The target is a bacterial DUF2442 domain-containing protein.

Target sequence: MLKVKNVIANDDYTLFVELSDGRSGIFDVKPYLEKGVFTQLQDLSYFKQVKPFFCGIVWPNEQDLSADTLVHGLKQVKAA

Starting antibody Fv, with heavy (H:) and light (L:) chains each numbered sequentially: VH: EVKLLESGPGLVAPSESLSITCTISGFDLEFAGISWIRQPPGKGLEWLGVIMTLGDTHFNSLFKSRLSITRDNSKSQVFLEMDSLQTDDTAMYYCAKMSYREGLKYWGQGTSVTVSS VL: EIVMTQSPKFMSTSIGDRVNITCKATQNVDDQLTWYQQKPGQSPQALIFLATKRYTGVPARFTGSGSGTDFTLTINNVKSEDLADYFCLQISDVPLTFGSGTKLEIK

Modelled complex:
């Protein structure tokens, strides 16, 4: 099962994501910021409270994105 | 008031498929995951799987090849499909609201499914 | 998968007694442990989340304790309406797994 090992929220409403299969990259959250409960993510200090949760990532008020969703939108980052 | 209600066929012949509908009210399905759980007569609870807010699914590996979970947010409904039923699939089937912090707080009343010829 | 070992399987007690029910996990689940009550003929009802926190409306005589791998549900001052099966559930990792259950009888 694909899991998120690490997630770091950036000031530009993107996430650095590291997956259990070794993939990592940048996921753009901006397309979600106008959608229902996800509008709360527009508060940057709240957006930064994201953490891994069993099959993906979650914010404190139940906004969630699965690892599969993240991988489909992930712009992979090569080792610099 | 949060409510979940399961609706299923009641009786299924062996080797046939099961379809159960979970209808929700009192919360917006768009913002919630839904888990499916079953309880064979006189036995413990078995978690079957979950569908997440954006439609991604995760299944108990014991049932993975036979399960499908889908959602229709506009109807406030989640659907469980299970293939190739056997008599030991006889159980009460529940849907429950999945919460990151609070687990399975709200459960439906369950729907009984009997697998018999 | 994380196995939840629950004990005892059966307990017979008297009104007013104190009852302890334990769940042990094969792996660390932190505080991601919930307790449920299932009365005869009913669906499970949530009692405790995050190992120690009562859901709204749950009587104060129900308390949860523990973290990591060892968890206890305590029922103080048992009442006749506490006749039920009790289950723990871990939500730390998929698959979600329940304890095998404890049947509480009132003498």
């Amino acid at each position: 099962m694909l899991k998120v090992k690490n997630v770091i929220a950036n000031d530009d409403y993107t996430l650095f994501v590291e997956l259990s299969d070794g993939r990592s990259g940048i996921f753009d959250v901006k397309p979600y910021l106008e959608k229902g409960v996800f509008t709360q993510l527009q508060d940057l200090s709240y957006f930064k409270q994201v953490k891994p949760f069993f099959c993906g990532i979650v914010w404190p008020n139940e906004q969630d994105l699965s690892a599969d969703t993240l991988v489909h939108g992930l712009k992979q980052v090569k080792a610099a | 008031e949060v409510k979940l209600l399961e609706s299923g066929p009641g009786l299924v012949a062996p080797s046939e498929s099961l379809s159960i509908t979970c209808t929700i009210s009192g919360f917006d399905l768009e913002f919630a995951g839904i888990s499916w759980i079953r309880q064979p007569p006189g036995k413990g609870l078995e978690w079957l799987g979950v569908i997440m807010t954006l439609g991604d699914t995760h299944f108990n590996s014991l049932f993975k090849s036979r399960l499908s979970i889908t959602r229709d947010n506009s109807k406030s409904q989640v659907f469980l499909e299970m293939d190739s039923l056997q008599t030991d699939d006889t159980a009460m089937y529940y849907c429950a609201k999945m919460s990151y912090r609070e687990g399975l707080k709200y459960w439906g009343q369950g729907t009984s499914v009997t697998v018999s010829s | 998968e994380i196995v939840m070992t629950q004990s005892p399987k059966f307990m017979s007690t008297s009104i007013g007694d104190r009852v302890n029910i334990t769940c042990k996990a094969t792996q660390n689940v932190d505080d991601q442990l919930t307790w449920y009550q299932q009365k005869p003929g009913q669906s499970p009802q949530a009692l405790i989340f995050l190992a120690t926190k009562r859901y709204t409306g749950v009587p104060a005589r129900f308390t949860g304790s523990g973290s990591g791998t060892d968890f206890t549900l305590t029922i103080n001052n048992v009442k006749s309406e506490d006749l039920a099966d009790y289950f723990c559930l871990q939500i730390s990792d998929v698959p979600l797994t329940f304890g095998s259950g404890t049947k509480l009888e009132i003498k």

Nothing here was measured: every structure and every effect on binding is a computed prediction.

## Positions H:99 and L:92

H:Ser99Thr/L:Ser92Tyr: keep or toss, binding-wise? Either, since predicted binding hardly moves, and the starting design remains the parent sequence.

In CDR-H3, threonine only grazes the target's Phe53 and Glu62, much as serine grazed Glu62. In CDR-L3, the tyrosine rests against target Lys3 and hydrogen-bonds to it through its backbone, whereas serine merely brushed Phe54. Meanwhile H:Thr53 loses its packing against target Asp64, so gains and losses may cancel.

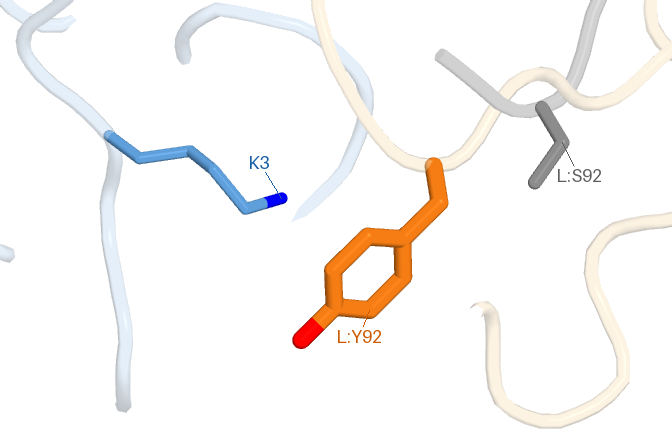
L:Ser92Tyr beside target Lys3, with the old side chain in gray, the new one in orange and target residues in blue. Throughout, dashed lines are the polar contacts of just the one model drawn; the text follows the consensus of the predictions, so the two can differ.

## Position H:100

Would you keep the H:Tyr100His mutant or drop it? Either way, modelled binding stays about level, and the parent sequence stands.

This CDR-H3 tyrosine lies against the target's Lys51, Phe53 and Val58, with its backbone hydrogen-bonded to Glu62. Histidine gives up Lys51, reaches Pro60 and adds a side-chain hydrogen bond to Glu62. The tyrosine appears replaceable, but an extra polar contact does not guarantee a gain.

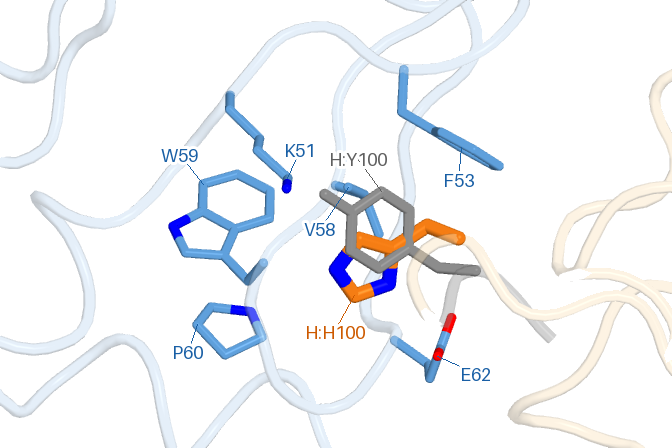
H:Tyr100His among target Lys51, Phe53, Val58, Pro60 and Glu62.

## Positions H:100 and L:96

Good or bad for binding: H:Tyr100Ser/L:Leu96Ala? Very good, by prediction, and this mutant becomes the parent sequence.

Serine lets go of target Lys51 but retains Phe53, Val58 and the backbone bond to Glu62, to which its hydroxyl also bonds. In CDR-L3, alanine meets target Phe54, although the larger leucine had no steady contact. Elsewhere, framework H:Trp47 reaches Phe54, L:Ile91 reaches Phe53, and H:Arg101 hydrogen-bonds to the backbone of target Pro60.

Removing bulk may let the target's neighboring phenylalanines settle deeper between the chains. Neither substitution is tested alone, so they share the credit.

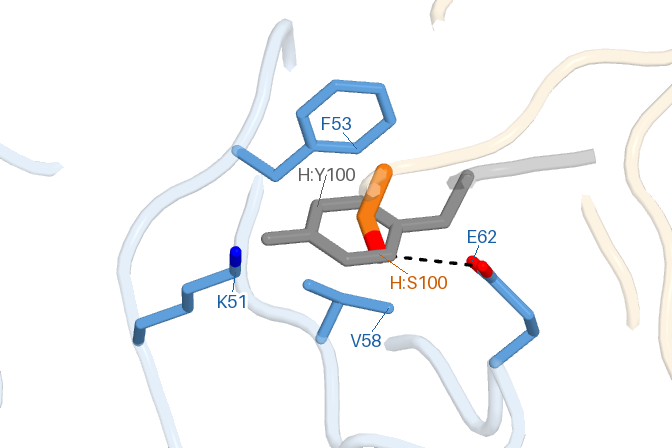
H:Tyr100Ser with target Lys51, Phe53, Val58 and Glu62.

## Positions H:31 and H:101

Should you expect H:Phe31Tyr/H:Arg101Tyr to leave binding intact, or change it? Expect a change for the worse, so the parent sequence is retained.

In CDR-H1, tyrosine covers target Val37 as phenylalanine did. In CDR-H3, replacing arginine removes a salt bridge with target Glu62 and the bond to Pro60's backbone, leaving a neutral ring that scarcely reaches Glu62. L:Ser92 also loses a hydrogen bond to target Lys3. The missing arginine is the likelier cause, though the pairing prevents certainty.

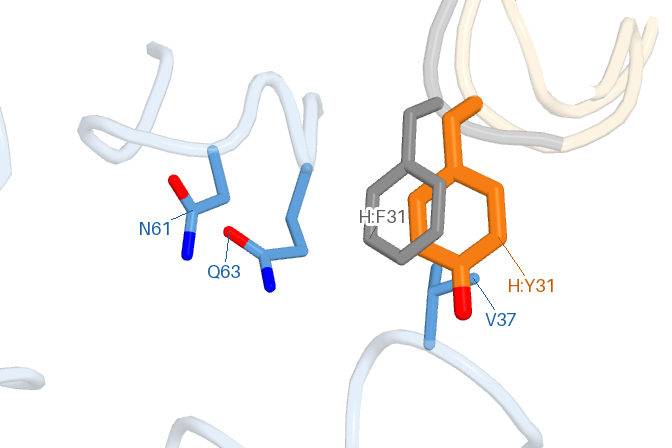
H:Phe31Tyr near target Val37, Asn61 and Gln63.

## Position H:53

How would you rate H:Thr53Ile as a modification? Most likely beneficial: predicted binding improves, and the substitution joins the parent sequence.

This CDR-H2 threonine hydrogen-bonds to target Asp64 through both side chain and backbone. Isoleucine forfeits the side-chain bond, keeps the backbone one, and extends its contact to the target's Phe38 and Gln63. It branches close to the backbone as threonine does, so it probably occupies the same space while offering Phe38 a better hydrophobic partner.

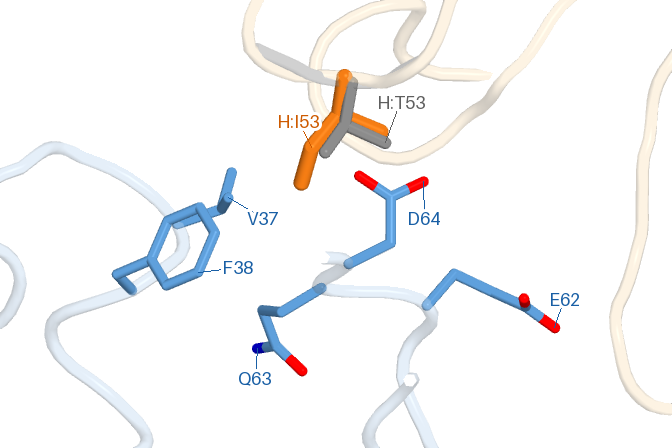
H:Thr53Ile beside target Phe38, Gln63 and Asp64.

## Position H:31

H:Phe31Asn: keep or toss? Toss, because computed binding worsens.

Phenylalanine gives target Val37 a broad nonpolar face, which the small, polar asparagine can hardly reach. CDR-H2 also shifts: H:Met52 loses the target's Cys55 and Ser66, H:Ile53 loses Gln63, and H:Asp56 comes near the like-charged Asp64. Some new contacts form, including H:Val50 with target Phe54, but apparently too little is recovered. The ring may help seat the neighboring loop.

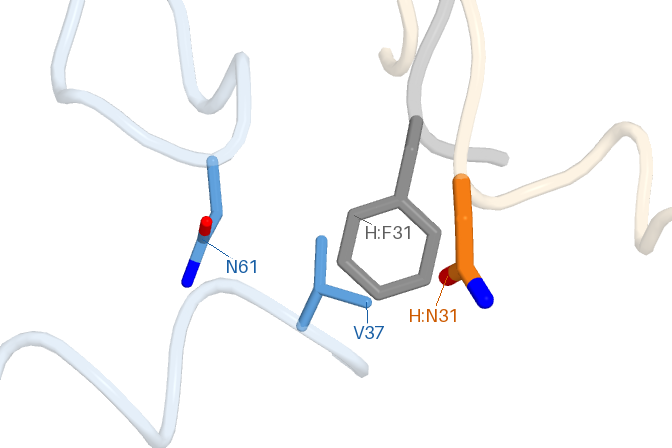
H:Phe31Asn near target Val37 and Asn61.

## Positions H:58 and L:94

Would you keep the H:His58Tyr/L:Val94Ala mutant or drop it? Keep it; binding is predicted to improve, and both substitutions enter the parent sequence.

In CDR-H2, histidine contacts only target Cys55. The longer tyrosine also spans Met1, Ser66 and Asp68, hydrogen-bonding to Asp68's side chain and backbone. In CDR-L3, alanine keeps valine's contacts with target Met1 and Phe54 but gives up Cys55. A ring tipped with a hydroxyl suits this partly nonpolar, partly acidic patch and plausibly drives the gain, although it is not tested alone.

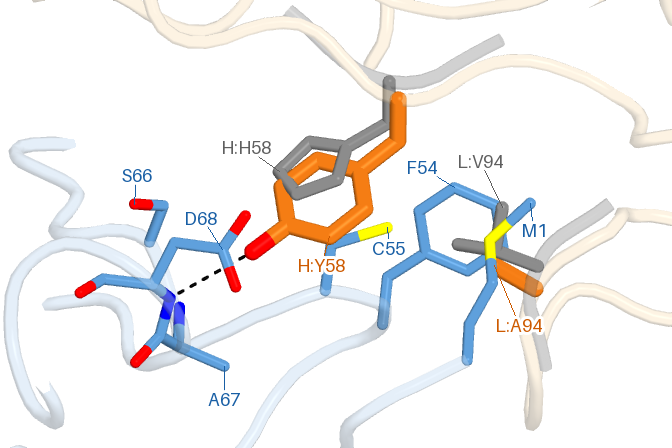
H:His58Tyr/L:Val94Ala around target Met1, Phe54, Cys55, Ser66 and Asp68.

## Back to H:53

Good or bad for binding: H:Ile53Met? Very bad, according to the model, so isoleucine stays.

Methionine keeps isoleucine's target partners and adds Val37, so the local contacts do not explain the drop. The losses lie elsewhere: H:Met52 leaves target Ser66, and the hydrogen bonds from H:Arg101 to Pro60 and L:Ser92 to Lys3 disappear. The longer, unbranched side chain may nudge the whole antibody out of position.

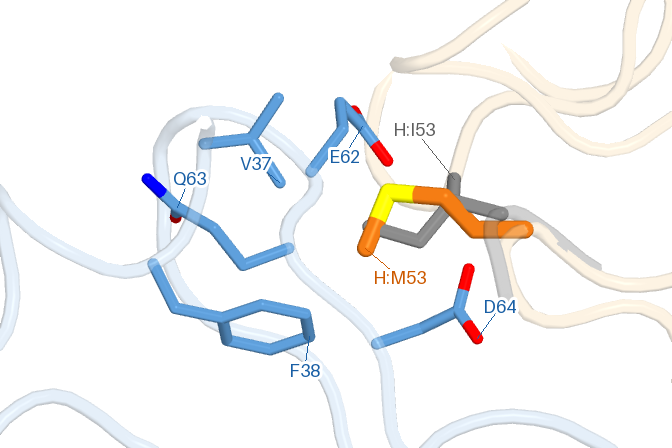
H:Ile53Met with target Val37, Phe38, Gln63 and Asp64.

## Positions H:58 and L:91

Should you expect H:Tyr58Trp/L:Ile91Tyr to leave binding intact, or change it? Expect a change, greatly for the worse; neither substitution is carried forward.

Tryptophan still touches the target's Met1 and Cys55, but loses Ser66 and every interaction with Asp68. In CDR-L3, isoleucine contacts both target Phe53 and Phe54, while tyrosine holds only Phe53. The bonds from H:Arg101 to Pro60 and L:Ser92 to Lys3 vanish again. Either enlargement could be responsible, through the missing hydroxyl at H:58 or crowding at L:91.

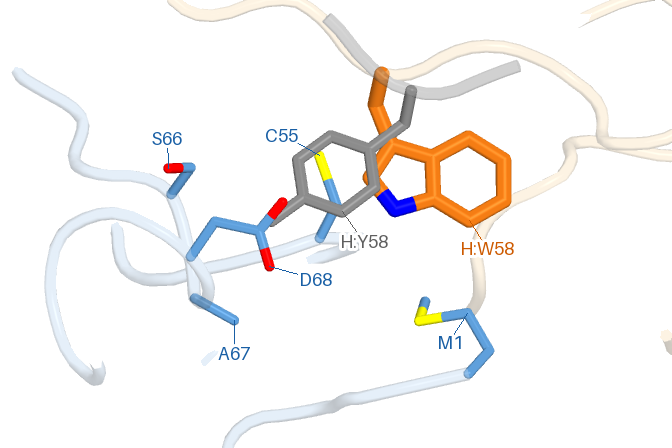
H:Tyr58Trp near target Met1, Cys55, Ser66 and Asp68.

## Positions H:54 and L:93

How would you rate H:Leu54Asn/L:Asp93Asn? Most likely very harmful to binding, and the parent sequence is unchanged.

The CDR-H2 leucine nestles against the target's Tyr32 and Phe38. Asparagine loses Tyr32, though it gains a backbone hydrogen bond to Asp64, and neighboring H:Ile53 slips off Phe38 and Gln63. In CDR-L3, neutralizing the aspartate reduces a salt bridge with target Lys3 to a hydrogen bond. Hydrophobic cover and charge pairing weaken together, so their costs cannot be separated.

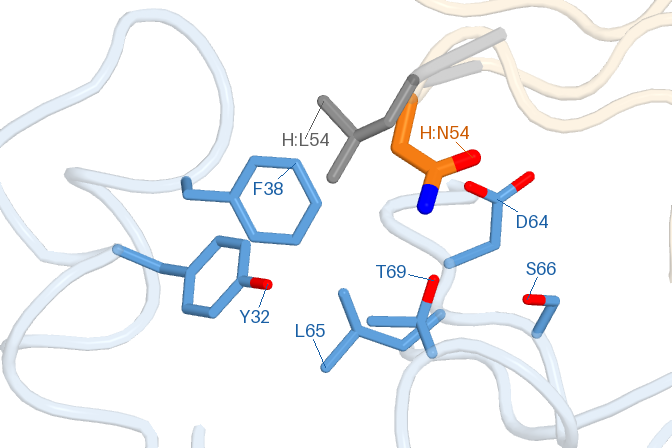
H:Leu54Asn among target Tyr32, Phe38 and Asp64.

## Positions L:91 and L:94

L:Ile91Leu/L:Ala94Val: keep or toss? Either, as predicted binding is essentially unaffected; the parent sequence stays as it is.

Leucine retains target Phe54 but releases Phe53, while the restored valine regains Cys55. Both CDR-L3 positions seem to tolerate modest aliphatic swaps, unless the effects offset each other. This also suggests that H:Tyr58 contributed more than L:Ala94 to their earlier joint gain.

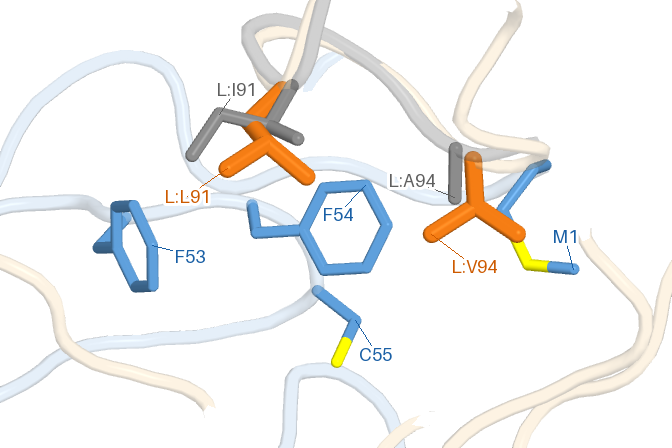
L:Ile91Leu/L:Ala94Val with target Met1, Phe53, Phe54 and Cys55.

## Position L:91

Would you keep the L:Ile91Arg mutant or drop it? Drop it; modelled binding suffers badly.

Arginine touches the target's Phe53 and Phe54 just as isoleucine does, but brings a long, charged side chain into a nonpolar spot without gaining a salt bridge. H:Arg101 and L:Ser92 lose their bonds to target Pro60 and Lys3, as they did in the mutant carrying tyrosine here. Excess bulk, perhaps compounded by the cost of burying a charge, is a reasonable explanation.

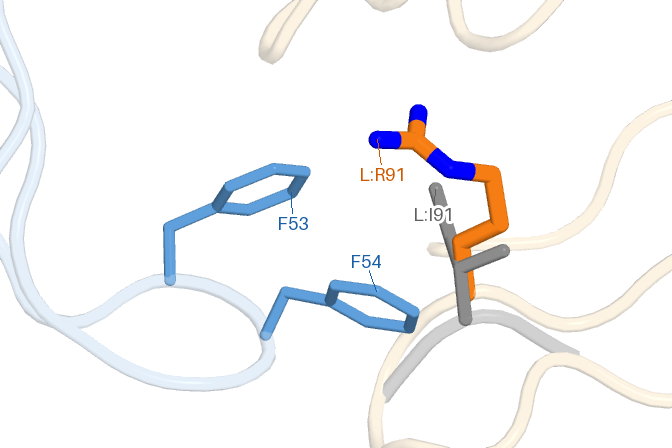
L:Ile91Arg against target Phe53 and Phe54.

## Position H:54

Good or bad for binding: H:Leu54Trp? Bad, by a wide predicted margin, so leucine remains.

Tryptophan keeps the target's Tyr32 and Phe38 and adds Lys35 and Leu65. Its CDR-H2 neighbors, however, are disturbed: H:Met52 loses target Ser66, H:Ile53 loses Phe38, and H:Tyr58 trades Met1 for Phe54 and Cys55's backbone. The large ring probably displaces the loop. Together with the asparagine mutant, this points to a medium-sized hydrophobic residue here.

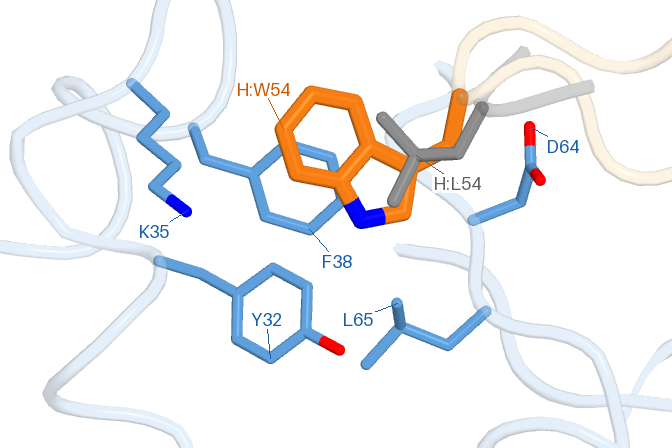
H:Leu54Trp among target Tyr32, Lys35, Phe38 and Leu65.

## Positions H:100 and L:92

Should you expect H:Ser100Lys/L:Ser92Glu to leave binding intact, or change it? Expect a steep decline; both serines stay.

Opposite charges on the target, Glu62 and Lys3, lie near these positions, yet neither new residue forms a salt bridge. Lysine keeps Phe53, Val58 and the backbone bond to Glu62 but loses serine's side-chain bond. Glutamate loses the backbone bond to Lys3 and only skims Phe54. H:Tyr58 also detaches from target Asp68. Either substitution may be at fault, but complementary charge appears to need suitable geometry too.

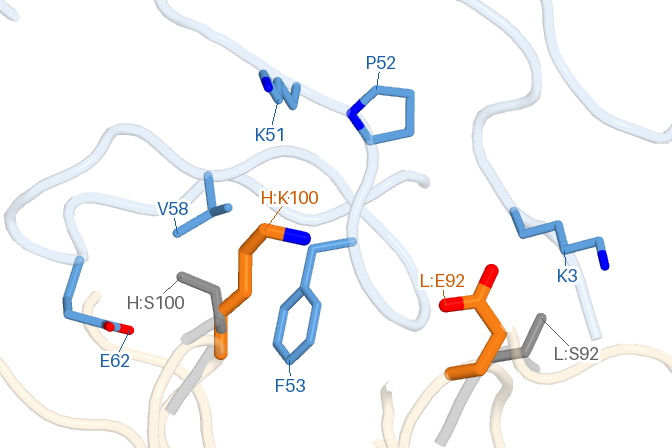
H:Ser100Lys/L:Ser92Glu with target Lys3, Phe53, Val58 and Glu62.

## Positions H:56 and L:95

How would you rate H:Asp56Asn/L:Pro95Arg? Most likely very harmful to binding, so neither substitution is adopted.

The CDR-H2 aspartate hydrogen-bonds to the target's Ser66 and Thr69, whose hydroxyls suit a carboxylate. Asparagine abandons them for Asp64, while H:Ile53 loses Phe38 and its own backbone bond to Asp64. In CDR-L3, arginine gives up proline's contact with target Met1 and only brushes Phe54. Losing proline's rigidity may also reshape that loop, so the blame remains shared.

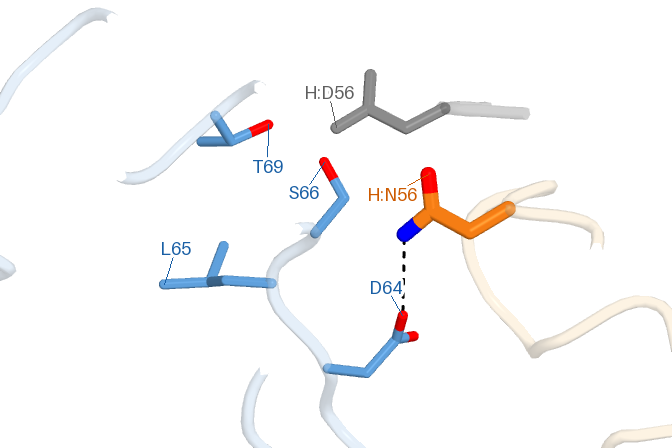
H:Asp56Asn near target Asp64, Ser66 and Thr69.

## What the predictions favor

The best design carries H:Thr53Ile/H:His58Tyr/H:Tyr100Ser/L:Val94Ala/L:Leu96Ala. It is predicted to bind far better than the starting antibody, with a confidently modelled interface.

Final sequence: VH: EVKLLESGPGLVAPSESLSITCTISGFDLEFAGISWIRQPPGKGLEWLGVIMILGDTYFNSLFKSRLSITRDNSKSQVFLEMDSLQTDDTAMYYCAKMSSREGLKYWGQGTSVTVSS VL: EIVMTQSPKFMSTSIGDRVNITCKATQNVDDQLTWYQQKPGQSPQALIFLATKRYTGVPARFTGSGSGTDFTLTINNVKSEDLADYFCLQISDAPATFGSGTKLEIK

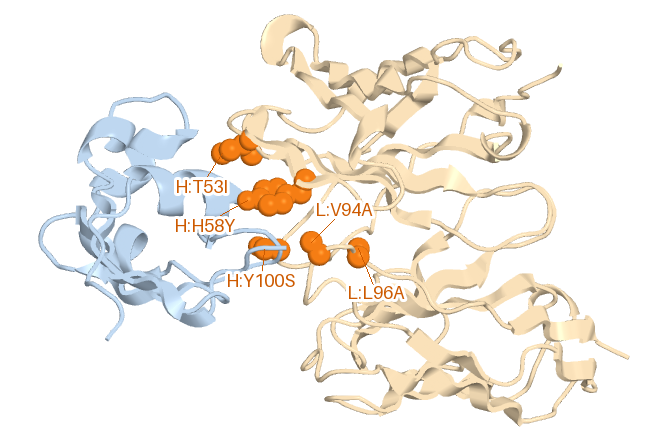
The final complex, with the target in pale blue, the binder in pale orange and side chains that differ from the start as orange spheres.

The predictions favor room and nonpolar company for the target's Phe53 and Phe54. Small residues at H:100 and L:96 work as a pair, with an aliphatic side chain at L:91 and H:Trp47 and H:Met98 alongside. The target's Tyr32, Val37 and Phe38 want closely fitted hydrophobic partners: an aromatic ring at H:31, isoleucine at H:53 and leucine at H:54.

Around these patches, the favored polar contacts are H:Tyr58 with target Asp68, H:Asp56 with Ser66 and Thr69, H:Ser100 with Glu62, H:Arg101 with Pro60's backbone, and L:Ser92 and L:Asp93 with Lys3. Support for these comes largely from paired substitutions, so their individual value is less certain.

The predictions argue against extra length or bulk at H:53, H:54 and L:91, a small polar residue at H:31, and charges that find no partner. Above all, they disfavor a side chain that gains contacts of its own while dislodging those of its neighbors.